# Nanobody mutations against a *Daldinia* 4'-phosphopantetheinyl transferase domain-containing protein

Target, a 4'-phosphopantetheinyl transferase domain-containing protein from *Daldinia*: MTPLRKFPFSFGVGTDICRIPRIYKFLTKDRGVKFVRRVLTQEEINAVRASSRVLEPVFIESSKPSNVNDEKEDPAILDAARFMAGRWAAKEAVIKACNIYRVTFHDIIITYEHQLAKSLRSKGSPSHPIADQNPSSSDSQEIEKPRQTSPPVAIIKGHGAEDMYGRLSISHDGDYAVATCVTFWGEPGS

Starting nanobody, numbered sequentially along the chain: QVQLQESGGGLVQAGGSLRLSCTYSGQISFNMAVGWFRQAPGKERETVATILVFFGSTQYADAVKGRFTISRDNAKDTVYLEMNSLKPEDTAVYYCASLTVNVGTVKVKNWGQGTQVTVSS

Backbone model:
């Protein structure tokens, strides 16, 4: 019989499940924008609004159902609620995975490889008469037609130490969003 | 923290090829990139190519697209710049750098010392 080997890495696992109707109620109140800003960082809001219209009903539309408790749901707000429930579940999963560290929603940026690559291109854009059109053809297509081919990842602010990161999976079914996070906080042998 | 060491520079004739290597040490995160940059005399330092070392996504400056290839070998903690069809205007000091990439921002963390590439006509 072989005893278990000491696991050489410290990592955490977290999961969370979030009801979409709960998030819908937050988005249909006068404080929908405040709720989005509570959950998402400004960088995340900017990235989502640059690539999708999913949050536009919360930021731009002023009209709301007259009775949100019993009225027919607004499909555009429901789509925003579905998206935000996924992000809520993902951030809660990150927090649970980092249980030995104090982590808040605004310490967490959820992103994708494509968005990191876009940020890298923007910083390094050369001065060129046609500079915005010569990435590789696959990269060009991904930018013009945003794709969710890679899993989401979390960047977790280190507050004076190096940033941490987590791998995420987010799924939706019916009234629920669920997320799972595996983090790797770098100190072996805990 | 990440330290970088370039190698592979030299003198080459126009139309020739050269491979630069950048070996890095230290802890790697999924949002780390390595970039090749170059600076010709009297000019500003410019980006040549970058790679997200964990994911493999690459980016190239327009002037080198189709001629240069950036790649990685994670077993050796090394990023390569394969330079083909070299032109005299590619003459510069080439620098390797480590970058931290966040949504909407990129920061250079460390620079290498640079390696001279000279392309003669």
């Amino acid at each position: 019989m072989t005893p278990l080997r000491k696991f050489p890495f410290s990592f955490g696992v977290g999961t969370d499940i979030c009801r979409i109707p709960r998030i819908y109620k937050f988005l249909t109140k006068d404080r929908g924008v405040k709720f989005v800003r509570r959950v998402l960082t400004q960088e995340e809001i900017n990235a989502v609004r640059a690539s999708s219209r999913v949050l536009e009903p919360v930021f731009i539309e002023s009209s709301k159902p007259s009775n949100v408790n019993d009225e027919k749901e607004d499909p555009a707000i429901l789509d925003a609620a579905r998206f935000m429930a996924g992000r809520w579940a993902a951030k809660e999963a990150v927090i649970k995975a980092c249980n030995i560290y104090r982590v808040t929603f605004h310490d967490i940026i959820i992103t994708y490889e494509h968005q990191l690559a876009k940020s890298l291109r923007s910083k390094g854009s050369p001065s060129h008469p046609i500079a915005d059109q010569n990435p590789s053809s696959s990269d060009s297509q991904e930018i013009e037609k945003p794709r969710q081919t890679s899993p989401p990842v979390a960047i977790i602010k280190g507050h004076g130490a190096e940033d941490m990161y987590g791998r995420l999976s987010i799924s939706h079914d019916g009234d629920y969003a669920v997320a799972t996070c595996v983090t790797f906080w770098g100190e072996p042998g805990s | 923290q990440v330290q970088l060491q370039e190698s592979g520079g030299g003198l080459v004739q126009a139309g020739g090829s050269l491979r630069l290597s950048c070996t890095y040490s230290g802890q790697i995160s999924f949002n780390m990139a390595v970039g090749w940059f170059r600076q010709a005399p009297g000019k500003e330092r410019e980006t040549v190519a970058t790679i997200l070392v964990f994911f493999g996504s690459t980016q190239y400056a327009d002037a080198v697209k189709g001629r240069f290839t950036i790649s990685r070998d994670n077993a050796k903690d090394t990023v390569y710049l394969e330079m083909n069809s070299l032109k005299p205007e590619d003459t510069a000091v080439y620098y390797c750098a480590s970058l931290t990439v966040n949504v909407g921002t990129v920061k250079v963390k460390n620079w290498g010392q640079g390696t001279q590439v000279t392309v003669s006509s």

All structures and binding effects described here are computed predictions rather than measurements.

## T100R

T100R, in CDR3, is predicted to leave binding about the same. The threonine has no stable partner, whereas arginine forms a salt bridge with D163 in a target loop. The pose shifts, and CDR1 residue S29 leaves target Y165, which may offset the new charge pair. The starting design remains the incumbent.

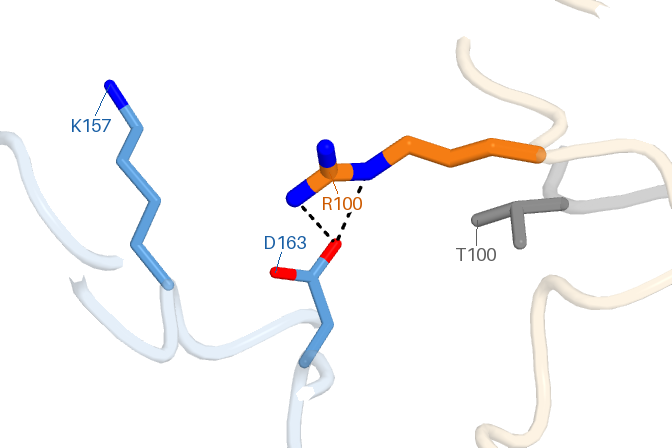
T100R near target K157 and D163, with the old side chain gray, the new one orange and target residues blue. Each close-up shows one of several predicted models, with close polar atoms joined by dashes; the discussion ignores those that don't recur across predictions.

## N102L

The CDR3 mutation N102L gives no clear predicted change and is set aside. Leucine adds contact with target E43 and retains the hydrogen bond to target S119. That bond comes from the nanobody backbone, so it does not require asparagine.

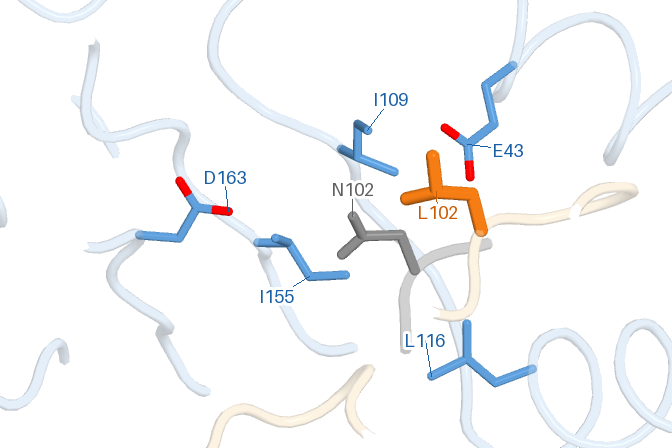
N102L with target E43, I109, L116 and I155.

## S57R

With S57R in CDR2, the nanobody is predicted to bind worse. Serine hydrogen-bonds to E113 on a target helix. Arginine could in principle pair with that glutamate, but the design yields no reliable pose, perhaps because the long side chain does not fit. Serine stays.

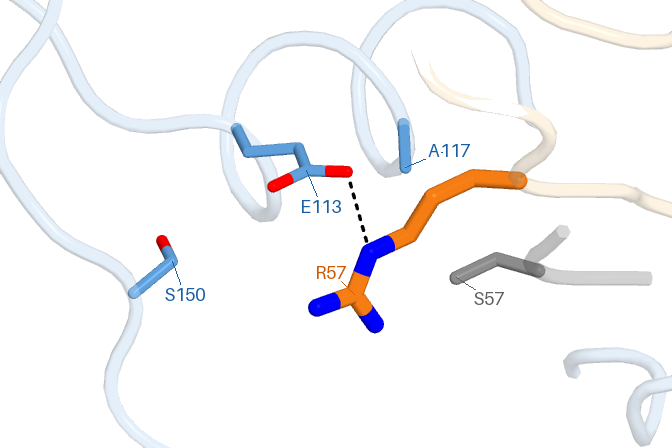
S57R beside target E113 and A117.

## V34I/S57A/T100V

Predicted binding is essentially unchanged by V34I/S57A/T100V, and the incumbent stands. Nanobody positions 34 (CDR1) and 100 make no consistent target contact before or after. A57 gives up the hydrogen bond to target E113 and only grazes target A117, suggesting that this bond is dispensable.

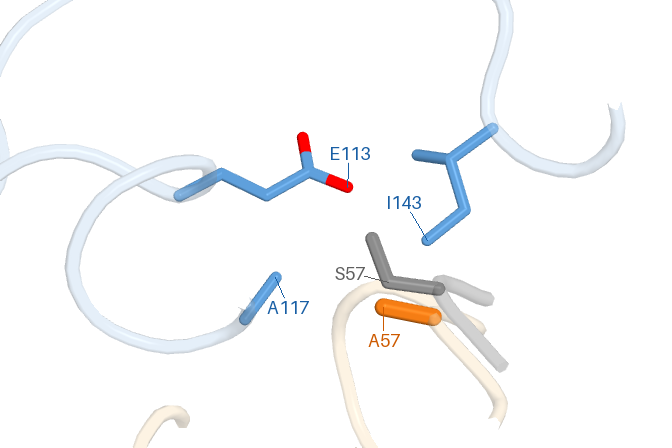
S57A beside target E113 and A117.

## N31Y/Q59D/N102M

N31Y/Q59D/N102M, which spans all three CDRs, is predicted to bind about as well as the incumbent and is not retained. Y31 keeps contact with target I155 but loses L116. D59 replaces a hydrogen bond to the backbone of target R121 with a salt bridge to its side chain, while M102 preserves the backbone bond to target S119. These exchanges may roughly cancel.

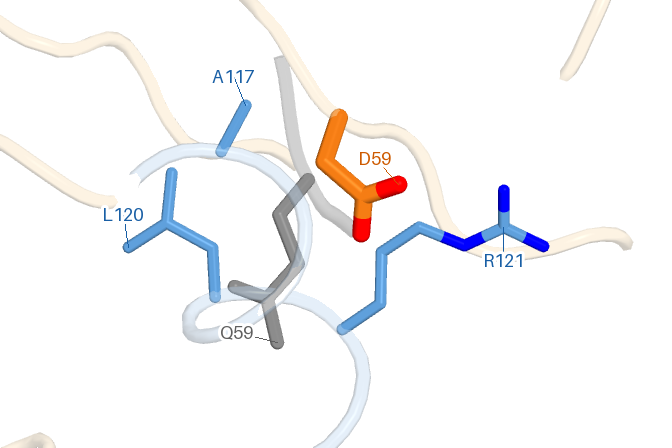
Q59D with target A117, L120 and R121.

## V103I

V103I, in CDR3, is predicted to boost binding. Valine rests against T111 on a target strand, and isoleucine also reaches neighboring I109 and helical A47. The added methyl group probably fills a partly hydrophobic space between strand and helix. This design becomes the incumbent.

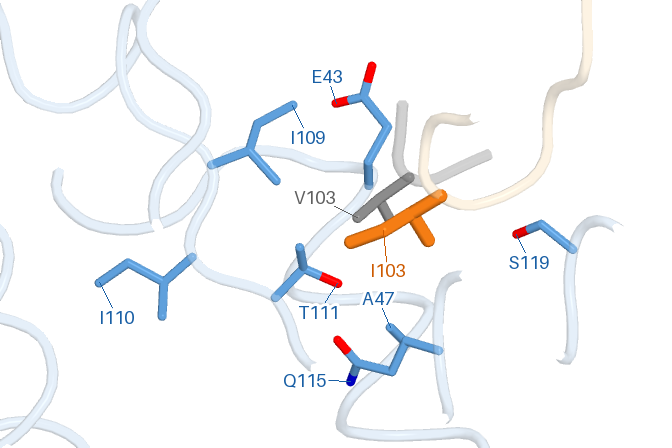
V103I among target A47, I109 and T111.

## F55D/N102F

F55D/N102F brings a predicted loss and is discarded. In CDR2, F55 lies against target E113 and V153, whereas aspartate merely brushes A117 and places a negative charge near the glutamate. F102 gains contact with target I109, I155 and K157, but the pose shifts and nanobody A33 and L52 lose helix contacts. The aspartate is a plausible cause, although neither mutation is isolated.

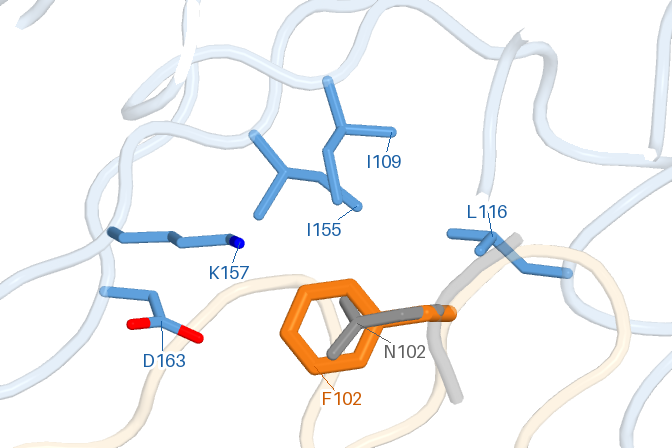
N102F with target I109, I155 and K157.

## F54Y/F55D/N102L

F54Y/F55D/N102L is predicted to destabilize the complex severely. The CDR2 ring at position 54 moves from target R167 to E113, D55 makes only glancing contacts, and nanobody S57 loses its hydrogen bond to E113. L102 keeps its backbone bond. Since N102L was tolerated earlier, the CDR2 pair is the likelier cause. None of these mutations is kept.

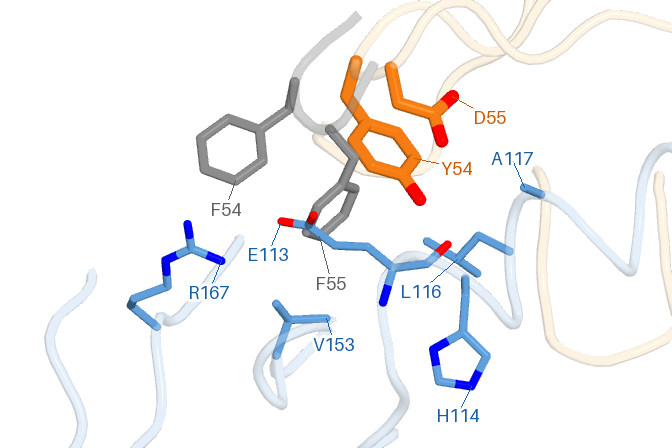
F54Y/F55D with target E113, A117, V153 and R167.

## F55V

F55V has little predicted effect, so phenylalanine remains. Valine still touches target E113 but no longer reaches V153, and nanobody F30 also settles against E113 as the pose shifts. A ring at position 55 thus appears optional, and the aspartate designs may suffer more from charge than from lost bulk.

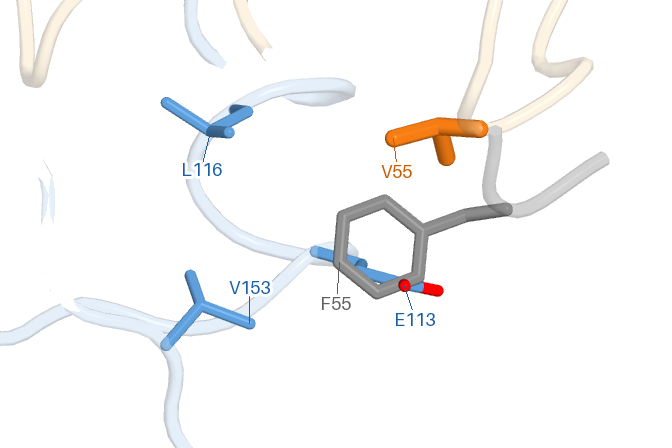
F55V with target E113, L116 and V153.

## F30L/L99D

A large predicted loss follows F30L/L99D, and the incumbent is unchanged. F30, in CDR1, covers a hydrophobic patch formed by target L116, V153, A154, I155 and Y165, while L99, in CDR3, only skims target L120. The mutant has no dependable pose. Leucine may underfill the patch, or aspartate may bury a charge, but the two effects cannot be separated.

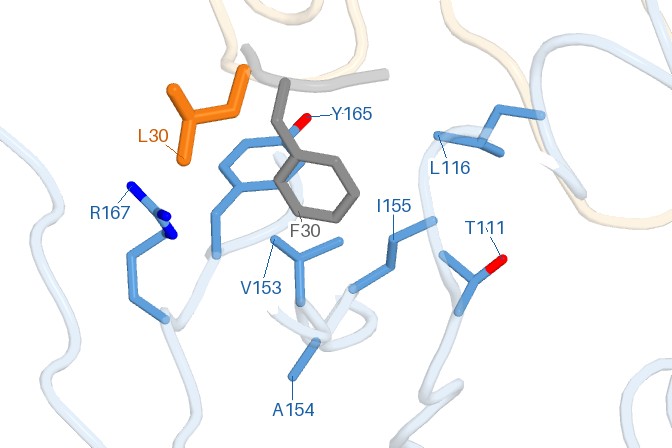
F30L laid onto the incumbent's pose, with target L116, V153, I155 and Y165.

## S57K/V101I

S57K/V101I is predicted to bind far worse and is dropped. In the incumbent, S57 hydrogen-bonds to target E113, and CDR3 residue V101 sits against target L116 and L120. The mutant cannot be placed with confidence. Lysine echoes the earlier arginine result, suggesting that long cationic side chains are unsuited to position 57, although I101 could also crowd the helix.

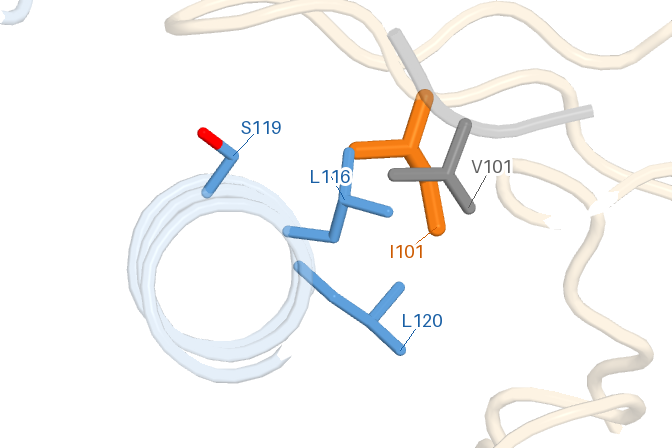
V101I with target L116, S119 and L120.

## T50S/T100R/N102L

T50S/T100R/N102L is predicted to stabilize the complex and becomes the incumbent. S50, in CDR2, maintains contact with target L120. R100 forms a salt bridge with target D163, which also gains a hydrogen bond from nanobody N31. L102 now lies against target I109 and I155, a suitable hydrophobic setting.

T100R and N102L were each neutral in the starting design, so the gain may depend on their combination, on S50 or on the I103 background.

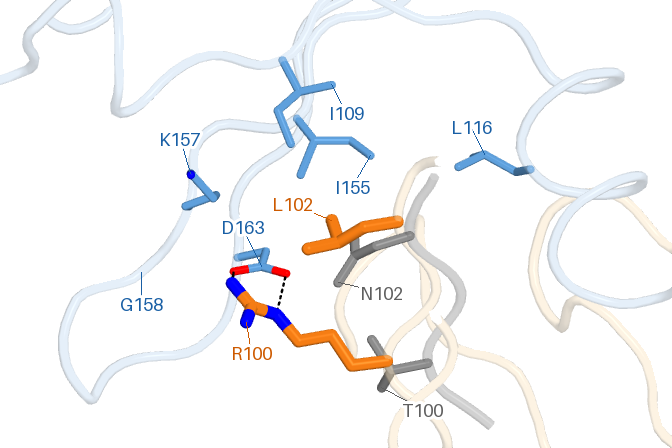
N102L and T100R with target I109, I155, K157 and D163.

## K109Y

K109Y, in CDR3, makes no appreciable difference to predicted binding and is not adopted. The lysine's salt bridge with target E162 gives way to a tyrosine hydrogen bond with D163, and the backbone of nanobody V2 picks up E162. This acidic loop seems to accept either set of polar partners.

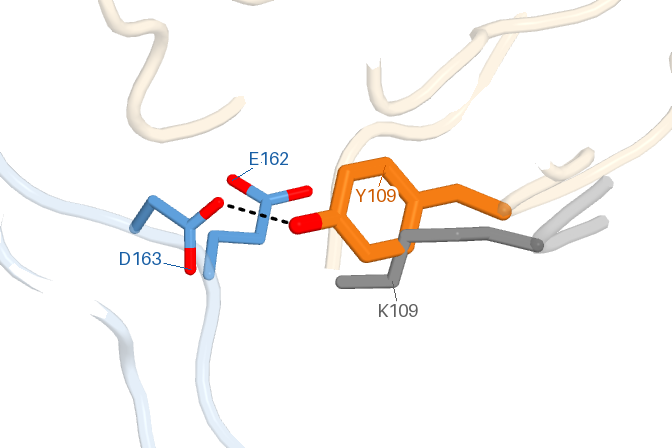
K109Y beside target E162 and D163.

## S50T/I103V

The double reversion S50T/I103V is predicted to diminish binding. Position 50 touches target L120 either way, but V103 loses isoleucine's contacts with target E44 and A47. Nanobody L52 and V101 regain L120, evidently without compensating. The result agrees with the earlier benefit of I103 but leaves the role of S50 unresolved. Both are retained.

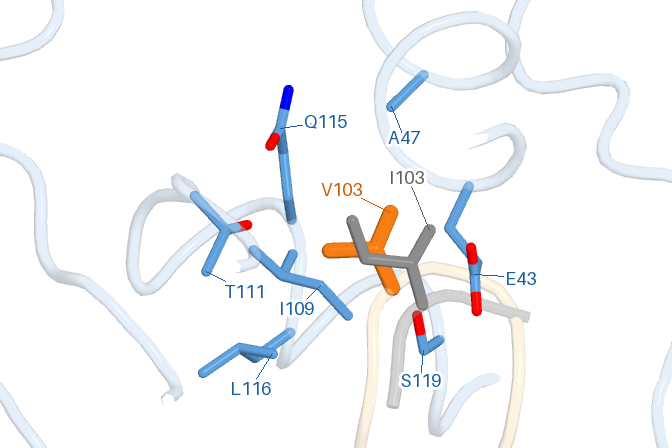
I103V with target E43, A47, I109 and T111.

## F55Y/S57A

The CDR2 pair F55Y/S57A yields a predicted gain and is carried forward. Y55 keeps contact with target E113 and adds L116, while A57 exchanges the E113 hydrogen bond for packing against target A117. A ring beside a small nonpolar residue may fit this helix face more closely. S57A appeared earlier in a neutral design, but neither mutation is tested alone.

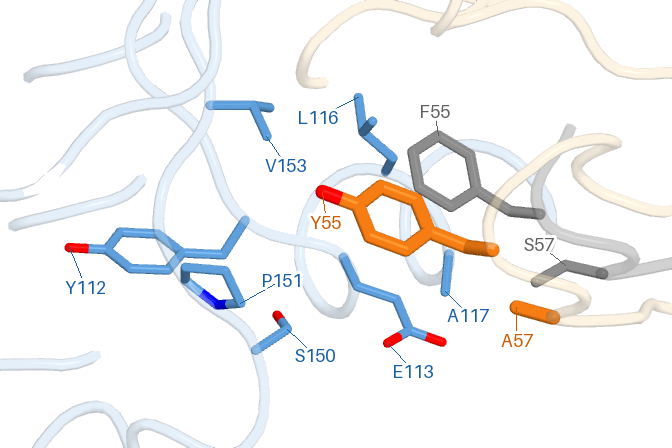
F55Y/S57A with target E113, L116 and A117.

## R100Q/L102F

With R100Q/L102F, the complex is predicted to be less stable, and the incumbent is kept. Q100 hydrogen-bonds to target D163 and Y165 but cannot form a salt bridge, and nanobody N31 also loses D163. F102 holds target I155 but loses I109. Weaker charge pairing, a poorer hydrophobic fit or both could be responsible.

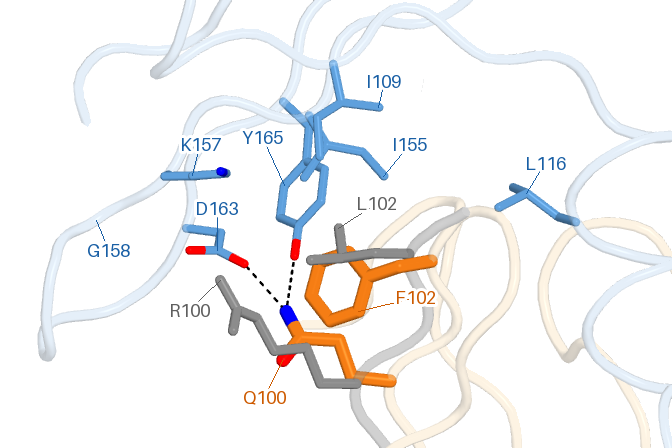
L102F and R100Q with target I109, I155, D163 and Y165.

## Q27T/I103Y

Q27T/I103Y is predicted to bind worse and is not kept. In CDR1, threonine loses the glutamine's contact with target E162. Y103 contacts more of the target than isoleucine does, hydrogen-bonding to Q115, S119 and the backbone of I110. However, neighboring L102 loses both its S119 bond and its contact with target I155, suggesting that the larger ring displaces CDR3.

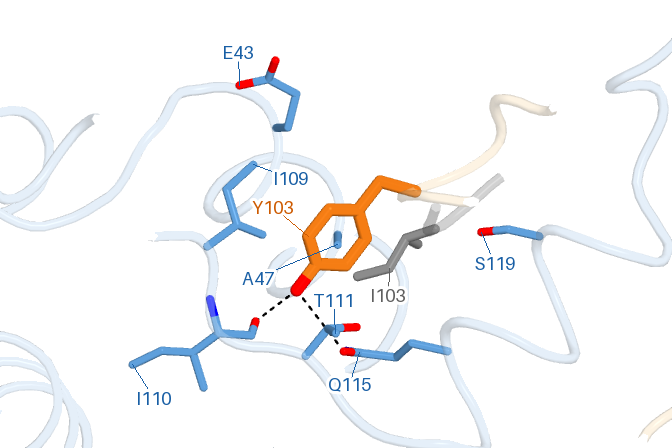
I103Y with target I109, I110, Q115 and S119.

## I103Y/K107F

For I103Y/K107F, the predicted loss is large. Y103 again bonds to target I110 and S119, and L102 again loses S119 and I155. Nanobody N31 also releases target D163. CDR3 position 107 has no stable target contact as either residue, so the contacts do not readily explain the greater size of this loss. The recurring change at L102 points to tyrosine as a liability, and the incumbent stands.

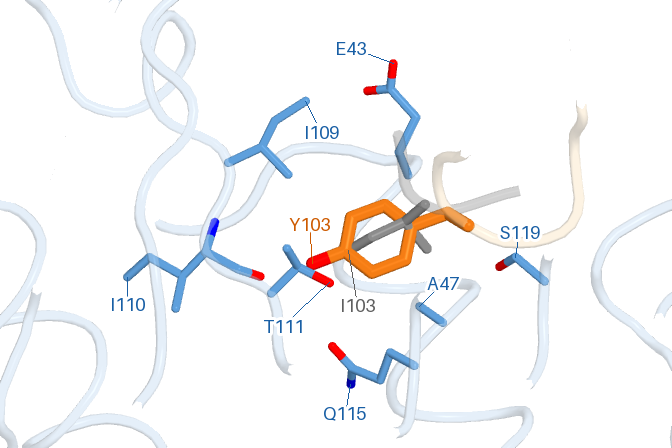
I103Y with target A47, I110, T111 and S119.

## Final design

The best design carries T50S/F55Y/S57A/T100R/N102L/V103I. It is predicted to bind far better than the starting nanobody, and its interface is modelled with confidence.

Final sequence: QVQLQESGGGLVQAGGSLRLSCTYSGQISFNMAVGWFRQAPGKERETVASILVFYGATQYADAVKGRFTISRDNAKDTVYLEMNSLKPEDTAVYYCASLRVLIGTVKVKNWGQGTQVTVSS

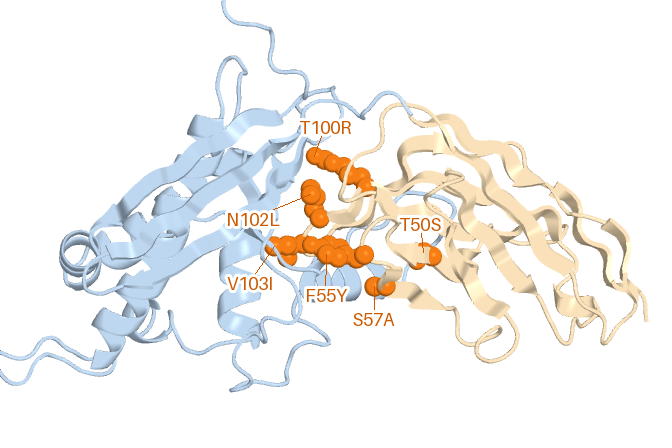
The final complex, with the target pale blue, the nanobody pale orange and side chains that differ from the start as orange spheres.

## What the predictions favor

In CDR3, the predictions favor medium-sized aliphatic side chains: I103 between target E43/E44 and I109/T111, L102 against target I109 and I155, and V101 against target L116. The backbones of nanobody residues 102 and 104 hydrogen-bond to target S119.

Along the target helix from E113 to R121, the preferred CDR2 combines an uncharged ring at 55 with small residues at 50 and 57, supported by L52 and Q59. In CDR1, F30 covers target V153 and Y165. The acidic target loop at E162 and D163 suits cationic or hydrogen-bonding partners, supplied by nanobody R100, S29 and N31.

The predictions disfavor arginine at nanobody position 57. They also argue against K57, D55, Y103 and the pairs F30L/L99D and R100Q/L102F, although these individual mutations are tested only alongside others. Extra contacts alone do not ensure a predicted gain, particularly when they come at the expense of a neighbor's.